Fitting a nanobody to a proline-rich stretch of a PaaI-like thioesterase

A surface made largely of proline and alanine gives a binder little to hold. Its side chains are small and uncharged, and proline lacks even a backbone NH to donate a hydrogen bond. That is the problem posed by the N-terminal region of this target, an acyl-coenzyme A thioesterase PaaI-like protein from Acetobacteraceae, where the site is mostly loop with a little helix and strand.

The target sequence is: MTVIPQSAEDALPPPPGFVPLPETLASSYNLAGGGFLVAQEAGALIGGFRVTAACCNRAGFCHGGKLATVCDVFLALAVVFREDLRDDFLPTVSLTMDFMAPVARGAWAELQADTLRITRSLVFAQGLVTVDGIPAARASAVYHRTPPARDSTHSMGAALRAIL

The starting nanobody is: QVQLVESGGGMVQPGGSLRLSCAASGFTIKDYPSSWVRRAPGKGPEWVSTIMPGDGDTSYADSVKGRFTISRDNAKNTLYLQMNSLKPEDTALYYCATLVDEGGLLIWHWGQGTQVTVSS

The two are predicted to dock like this:
Amino acid sequence: MTVIPQSAEDALPPPPGFVPLPETLASSYNLAGGGFLVAQEAGALIGGFRVTAACCNRAGFCHGGKLATVCDVFLALAVVFREDLRDDFLPTVSLTMDFMAPVARGAWAELQADTLRITRSLVFAQGLVTVDGIPAARASAVYHRTPPARDSTHSMGAALRAIL
Amino acid sequence: QVQLVESGGGMVQPGGSLRLSCAASGFTIKDYPSSWVRRAPGKGPEWVSTIMPGDGDTSYADSVKGRFTISRDNAKNTLYLQMNSLKPEDTALYYCATLVDEGGLLIWHWGQGTQVTVSS
Repeated sequence: MTVIPQSAEDALPPPPGFVPLPETLASSYNLAGGGFLVAQEAGALIGGFRVTAACCNRAGFCHGGKLATVCDVFLALAVVFREDLRDDFLPTVSLTMDFMAPVARGAWAELQADTLRITRSLVFAQGLVTVDGIPAARASAVYHRTPPARDSTHSMGAALRAIL
Repeated sequence: QVQLVESGGGMVQPGGSLRLSCAASGFTIKDYPSSWVRRAPGKGPEWVSTIMPGDGDTSYADSVKGRFTISRDNAKNTLYLQMNSLKPEDTALYYCATLVDEGGLLIWHWGQGTQVTVSS
């Protein structure tokens, strides 16, 4: 269950256009850590989240684990959205993070992704986390393909497009 | 249905004042955090002010502290931004936004904006 923020610093609105993920795509682990919002720009999925107190380590900076969790979920969805993949889900094979600069409480962290390659069994993707357009972290991910059941009428991409 | 409608914008000389209104329907505005955000020509969105539910803790961007006051009238279900000592730099499209709990999901709702132009 979501909780209304308890301080003004944690209740800063996102840029216009960002909405929550559909429940079918919002993983419980991601949501427990506060989740992230999505928007569309020029046919690409964009992610973002406000760095709240709950996201932070004792120094007041966003925890590396929060950034890793968000990137793990976001990059898969961004590839599905851009490439119109019909896979039921994309289990993670590898995730590598480079934390290049601290991300302070109150910052709006934005996520963008590139699809590098799609094979029969694998998806290779990369992404950036930016604050005010300045890179703060990068991700490299490999996901395994899980093509849908023959009679499936559901797709992650369709669910994303329905909210955007 | 949740809806936010801004009004009260206009043209004003430097040093002047305006009061913006944001009429809310479909939810009770006092129960949720609400914000004003502005977008100046050629710039991205800039957070201006937030009022929290309940006792209404307020917060302001440094650029507007001491000049702008956020408030709400719970009987009218309306959010306000009183803007005093206006400067040309305050010229922008002003939006209100409220974070509303809809069936266990927190969703930001936005108005369409009201234009403020500060020029001599």

Every structure and effect on binding described here comes from computation, not experiment. Residues are numbered sequentially along each chain, without an antibody numbering scheme. All edits are in the nanobody, and each mutant is compared with the baseline, the best design up to that point.

The first mutant has tyrosine in place of Ser59 in CDR2 and phenylalanine in place of Trp108 in CDR3. Ser59 only grazes the target's Ala8, while Trp108 lies across its Ala11, Leu12, Pro13 and Pro14. The mutant is predicted to bind worse, and it cannot be placed reliably on the target. A smaller ring may cover that stretch less well, though the tyrosine could also be responsible.

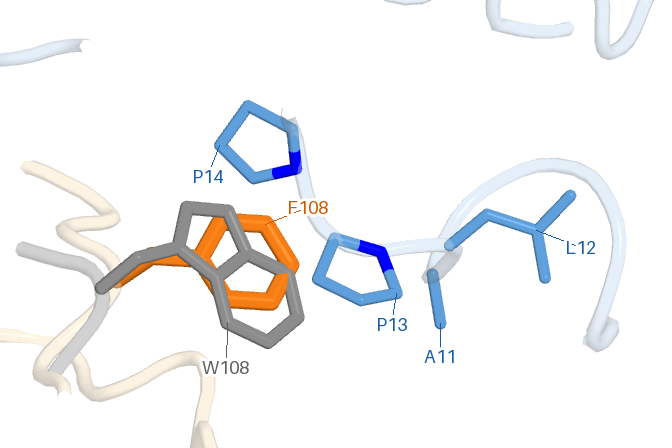
Phenylalanine in place of Trp108, with the old side chain gray, the new one orange, and target residues Ala11, Leu12, Pro13 and Pro14 blue. In every panel, a dashed line is a polar contact in that particular model; some don't hold up in repeat predictions, and the text doesn't count them.

In CDR1, the next mutant puts leucine in place of Asp31, which brushes the target's Ile4, and phenylalanine in place of Ser35, which rests against its Pro13. These edits are expected to hurt. No dependable model of the complex emerges, but a phenyl ring may be too large for the space that serine occupies.

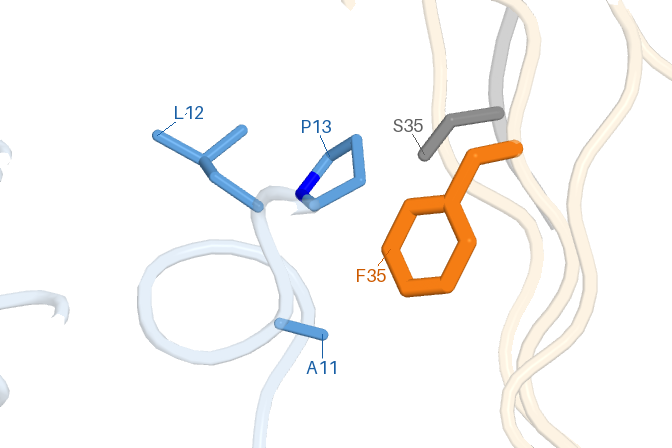
Phenylalanine in place of Ser35, beside target residues Ala11, Leu12 and Pro13.

Two CDR3 edits follow: aspartate in place of Gly104, whose backbone hydrogen-bonds to the target's Thr2, and arginine in place of Ile107, which touches its Pro20. This mutant is predicted to bind better and becomes the baseline. Arg107 keeps the Pro20 contact, Asp104 has no consistent partner, and the nanobody's Leu106 now reaches the target's Val3. A small shift of the loop might explain the gain, which cannot be assigned to either edit alone.

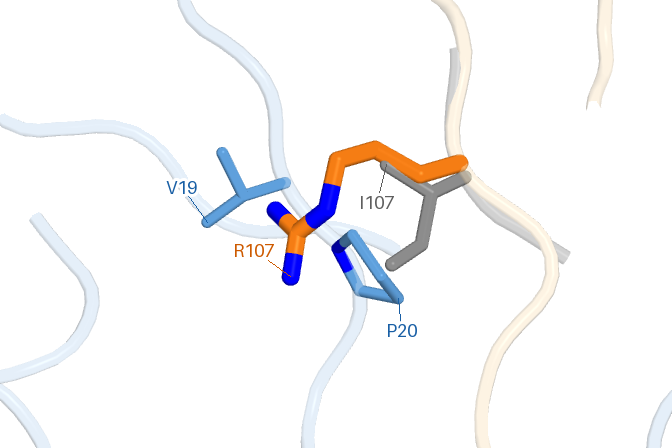
Arginine in place of Ile107, with target residues Val19 and Pro20.

Isoleucine then goes in place of both Thr50 in CDR2 and Ala97 in CDR3. Thr50 sits against the target's Ala8 and Ala11 and hydrogen-bonds to the latter's backbone, while Ala97 meets its Pro13. The pair is predicted to be strongly deleterious, leaving no trustworthy binding geometry. Isoleucine cannot make threonine's hydrogen bond, and its branched bulk may crowd either position.

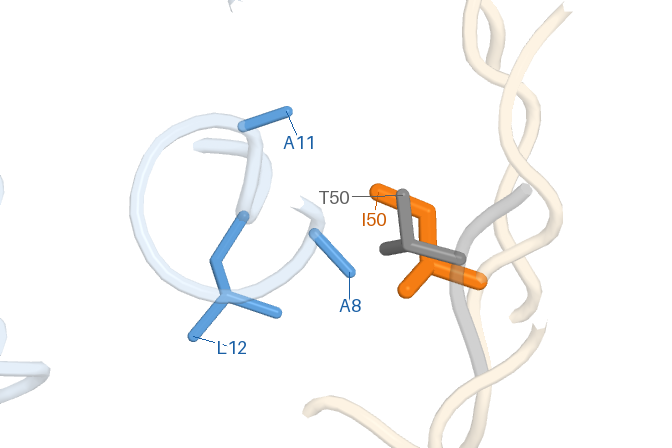
Isoleucine in place of Thr50, near target residues Ala8, Ala11 and Leu12.

Another mutant combines valine in place of Thr50 with phenylalanine in place of Trp108, changing two residues that share the target's Ala11. It is predicted to bind worse. Val50 touches the target's Ala8 and Leu12, Phe108 keeps only Pro13 and Pro14, and the nanobody's Ser59 loses the contact it has with Ala8 in the baseline. Neither new side chain holds Ala11, which suggests poorer coverage of the target's short helix.

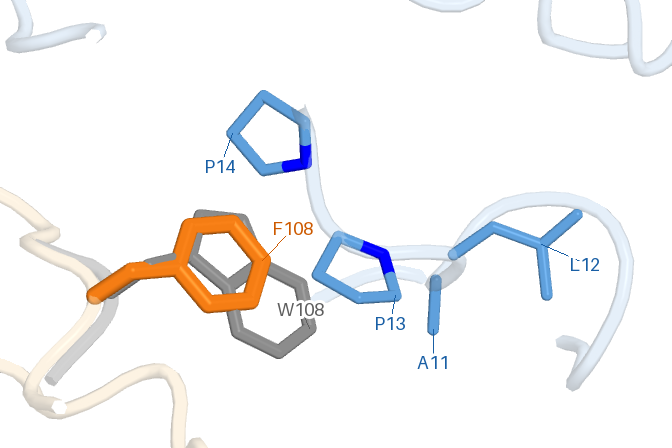
Phenylalanine in place of Trp108, alongside the target stretch from Ala11 to Pro14.

Next come valine in place of Pro33 in CDR1 and arginine in place of Met52 in CDR2. Pro33 contacts the target's Ile4 and Ala11, and Met52 runs along its Gln6, Ser7, Ala8 and Ala11. The edits are expected to hurt badly, and the nanobody's position becomes uncertain. Burying a charge against alanines could be costly, as could losing proline's rigidity.

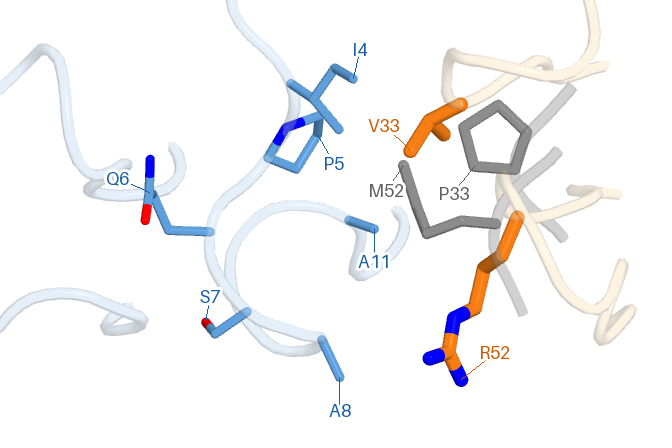
Arginine in place of Met52 and valine in place of Pro33, with target residues Ile4 through Ala8 and Ala11.

Further along CDR2, a mutant has phenylalanine in place of Thr58 and proline in place of Ser59. The serine leans on the target's Ala8, which the threonine hardly reaches. Predicted binding is far better, and both edits are carried forward. Pro59 stays against Ala8, Phe58 makes no lasting target contact, and the nanobody's Thr50 loses both its packing and its hydrogen bond with the target's Ala11. These contacts do not explain the gain, although proline might stiffen the backbone in a useful shape.

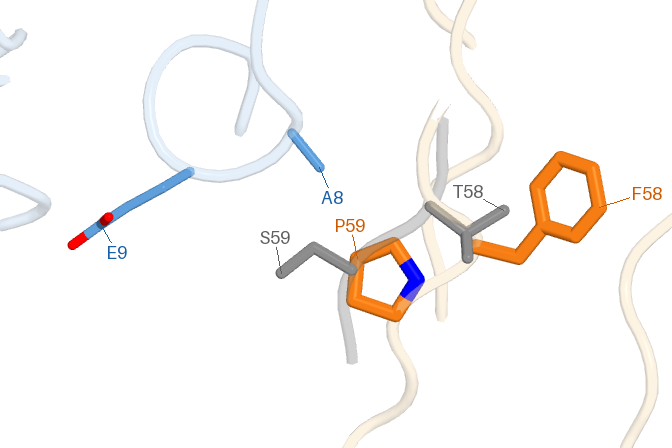
Proline in place of Ser59 and phenylalanine in place of Thr58, near target residues Ala8 and Glu9.

Back in CDR3, asparagine goes in place of Leu105, a partner of the target's Pro20, and glutamate in place of Trp108, which spans its Ala11 to Pro14. The mutant is predicted to bind much worse and has no well-defined bound arrangement. Both edits put polar groups against a nonpolar surface, which probably offers little in return for the water they must shed.

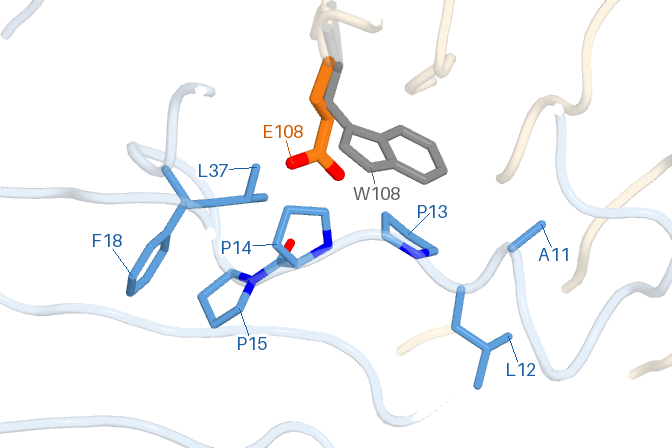
Glutamate in place of Trp108, laid onto the earlier design's pose, with target residues including Ala11 through Pro15.

The following mutant carries methionine in place of Thr50, now packed only against the target's Ala8, and glutamine in place of Asp101, a CDR3 residue that skims its Ile4. The combination is predicted to be beneficial and becomes the baseline. Met50 reaches across the target's Ala8, Ala11 and Leu12, Gln101 lightly touches its Thr2 and Ile4, and the nanobody's Asp104 gains a backbone hydrogen bond to Thr2. A long, flexible, nonpolar side chain plausibly suits this patch, though methionine's effect is not separated from glutamine's.

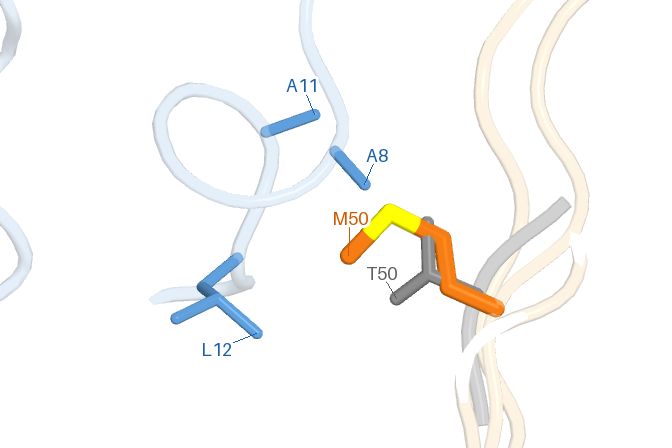
Methionine in place of Thr50, with target residues Ala8, Ala11 and Leu12.

Glycine now returns in place of Asp104, the residue bonded to the target's Thr2, together with tyrosine in place of Arg107, which lies on its Pro20. The change is predicted to be neutral, so the baseline stays. Gly104 makes only glancing contact with Thr2, and Tyr107 still covers Pro20. An aromatic ring may serve as well against proline as arginine's long side chain, unless the two edits offset each other.

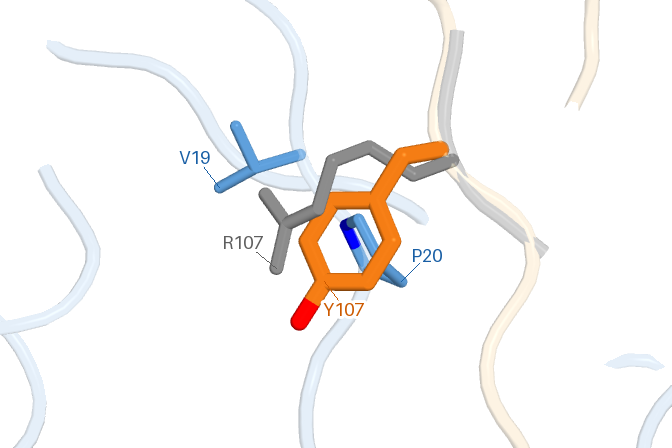
Tyrosine in place of Arg107, beside target residues Val19 and Pro20.

In CDR1, histidine in place of Asp31 is paired with arginine in place of Tyr32. The tyrosine presses on the target's Ile4, and the aspartate just reaches it. This pair is expected to hurt a great deal. With no reliable complex to inspect, one reasonable guess is that Ile4 is better served by an aromatic face than by a charged side chain.

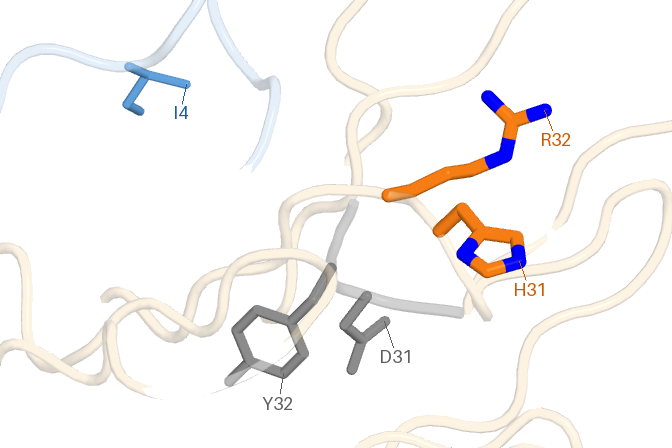
Arginine in place of Tyr32 and histidine in place of Asp31, around target residue Ile4.

Another mutant has threonine in place of Met52, which follows the target from Gln6 into the helix, and tyrosine in place of Leu105, next to the target's Pro20. It is predicted to bind far worse, and its placement is unresolved. Threonine probably lacks methionine's reach, and tyrosine may fit poorly where leucine sits.

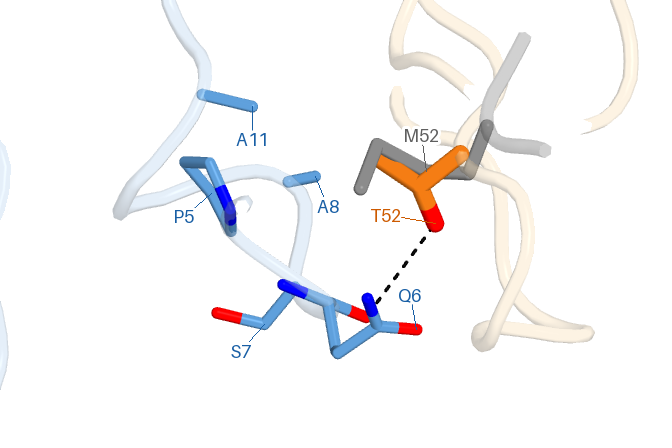
Threonine in place of Met52, with target residues Pro5 through Ala8 and Ala11.

Two starting residues then reappear: threonine in place of Met50, which covers the target's Ala8, Ala11 and Leu12, and isoleucine in place of Arg107, on its Pro20. The reversal is predicted to be strongly deleterious. Thr50 retains only Ala8, Ile107 scarcely meets Pro20, and the nanobody's Leu106 lets go of the target's Val3. Packing thins in separate parts of the interface, so both edits may contribute.

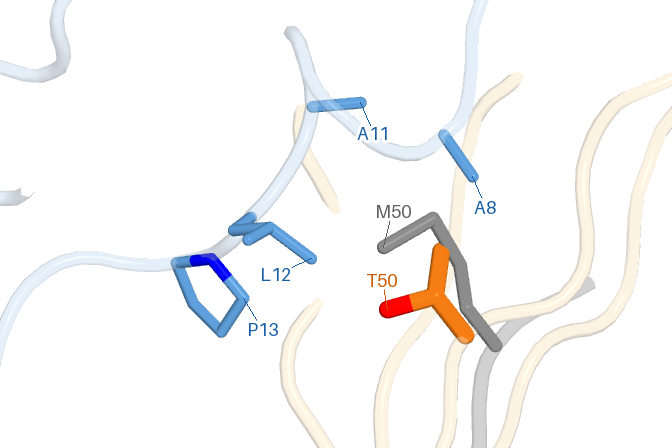
Threonine in place of Met50, near target residues Ala8, Ala11, Leu12 and Pro13.

Isoleucine in place of Met52 comes next, with methionine in place of Trp108. Between them, the old residues cover much of the target from Gln6 to Pro14. Binding is expected to be much worse, and no convincing complex is found. Since both replacements are hydrophobic, shape and reach seem to matter at one or both positions.

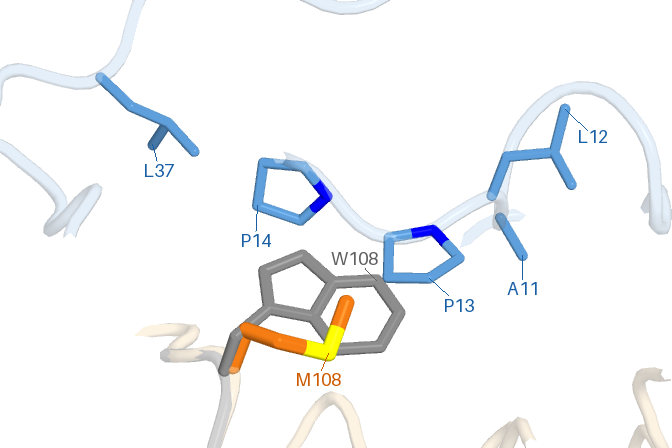
Methionine in place of Trp108, laid onto the earlier design's pose, with target residues Ala11 through Pro14 and Leu37.

A further mutant puts leucine in place of Ser35, beside the target's Pro13, and valine in place of Met50, over its Ala8, Ala11 and Leu12. These edits are expected to hurt severely, and the new contacts cannot be read with confidence. Leucine may crowd position 35, as suspected for phenylalanine, while valine may be too short to stand in for methionine.

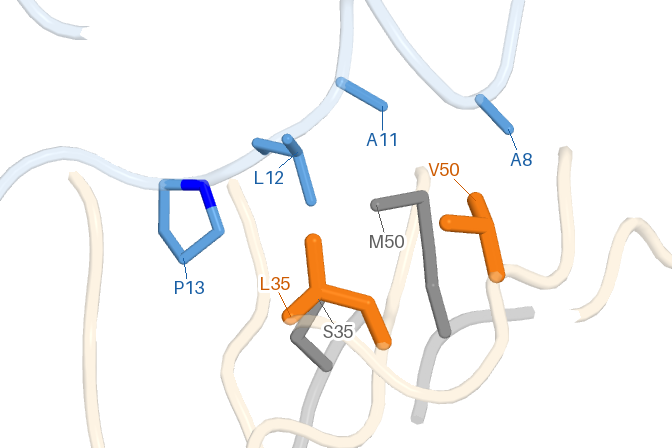
Valine in place of Met50 and leucine in place of Ser35, with target residues Ala8, Ala11, Leu12 and Pro13.

The best design overall carries Met50, Phe58, Pro59, Gln101, Asp104 and Arg107. It is predicted to bind far better than the starting nanobody, with a confidently modelled interface.

Its sequence is: QVQLVESGGGMVQPGGSLRLSCAASGFTIKDYPSSWVRRAPGKGPEWVSMIMPGDGDFPYADSVKGRFTISRDNAKNTLYLQMNSLKPEDTALYYCATLVQEGDLLRWHWGQGTQVTVSS

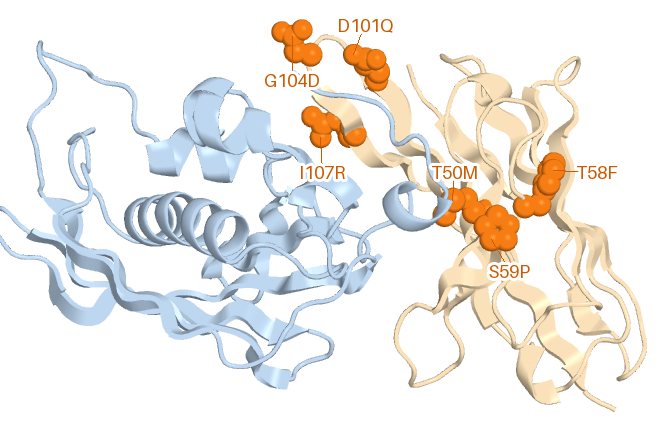
The whole final complex, with the target pale blue, the nanobody pale orange, and side chains that differ from the start as orange spheres.

The predictions favor a closely fitted, mostly nonpolar surface along this target, although paired edits make each positional preference an inference. At the center, they favor flexible methionines at nanobody positions 50 and 52 over the target's Ala8 and Ala11, and a broad tryptophan at 108 across Ala11 to Pro14. Framework residues Pro45, Trp47 and Trp110 extend that surface over the target's Leu12, Pro13 and Pro16. The nanobody's Phe58 and Pro59 are favored as a pair, for reasons the contacts leave open.

Toward the edges, the favored design keeps Tyr32, Pro33 and Leu106 around the target's Ile4, and meets its Pro20 with Leu105 and a large side chain at 107, arginine or perhaps tyrosine. Positions 35 and 97, facing the target's Pro13, appear best left small. The predictions disfavor combinations that put beta-branched residues at 50 or 52, shrink Trp108, or bring charge to 32, 52 or 108.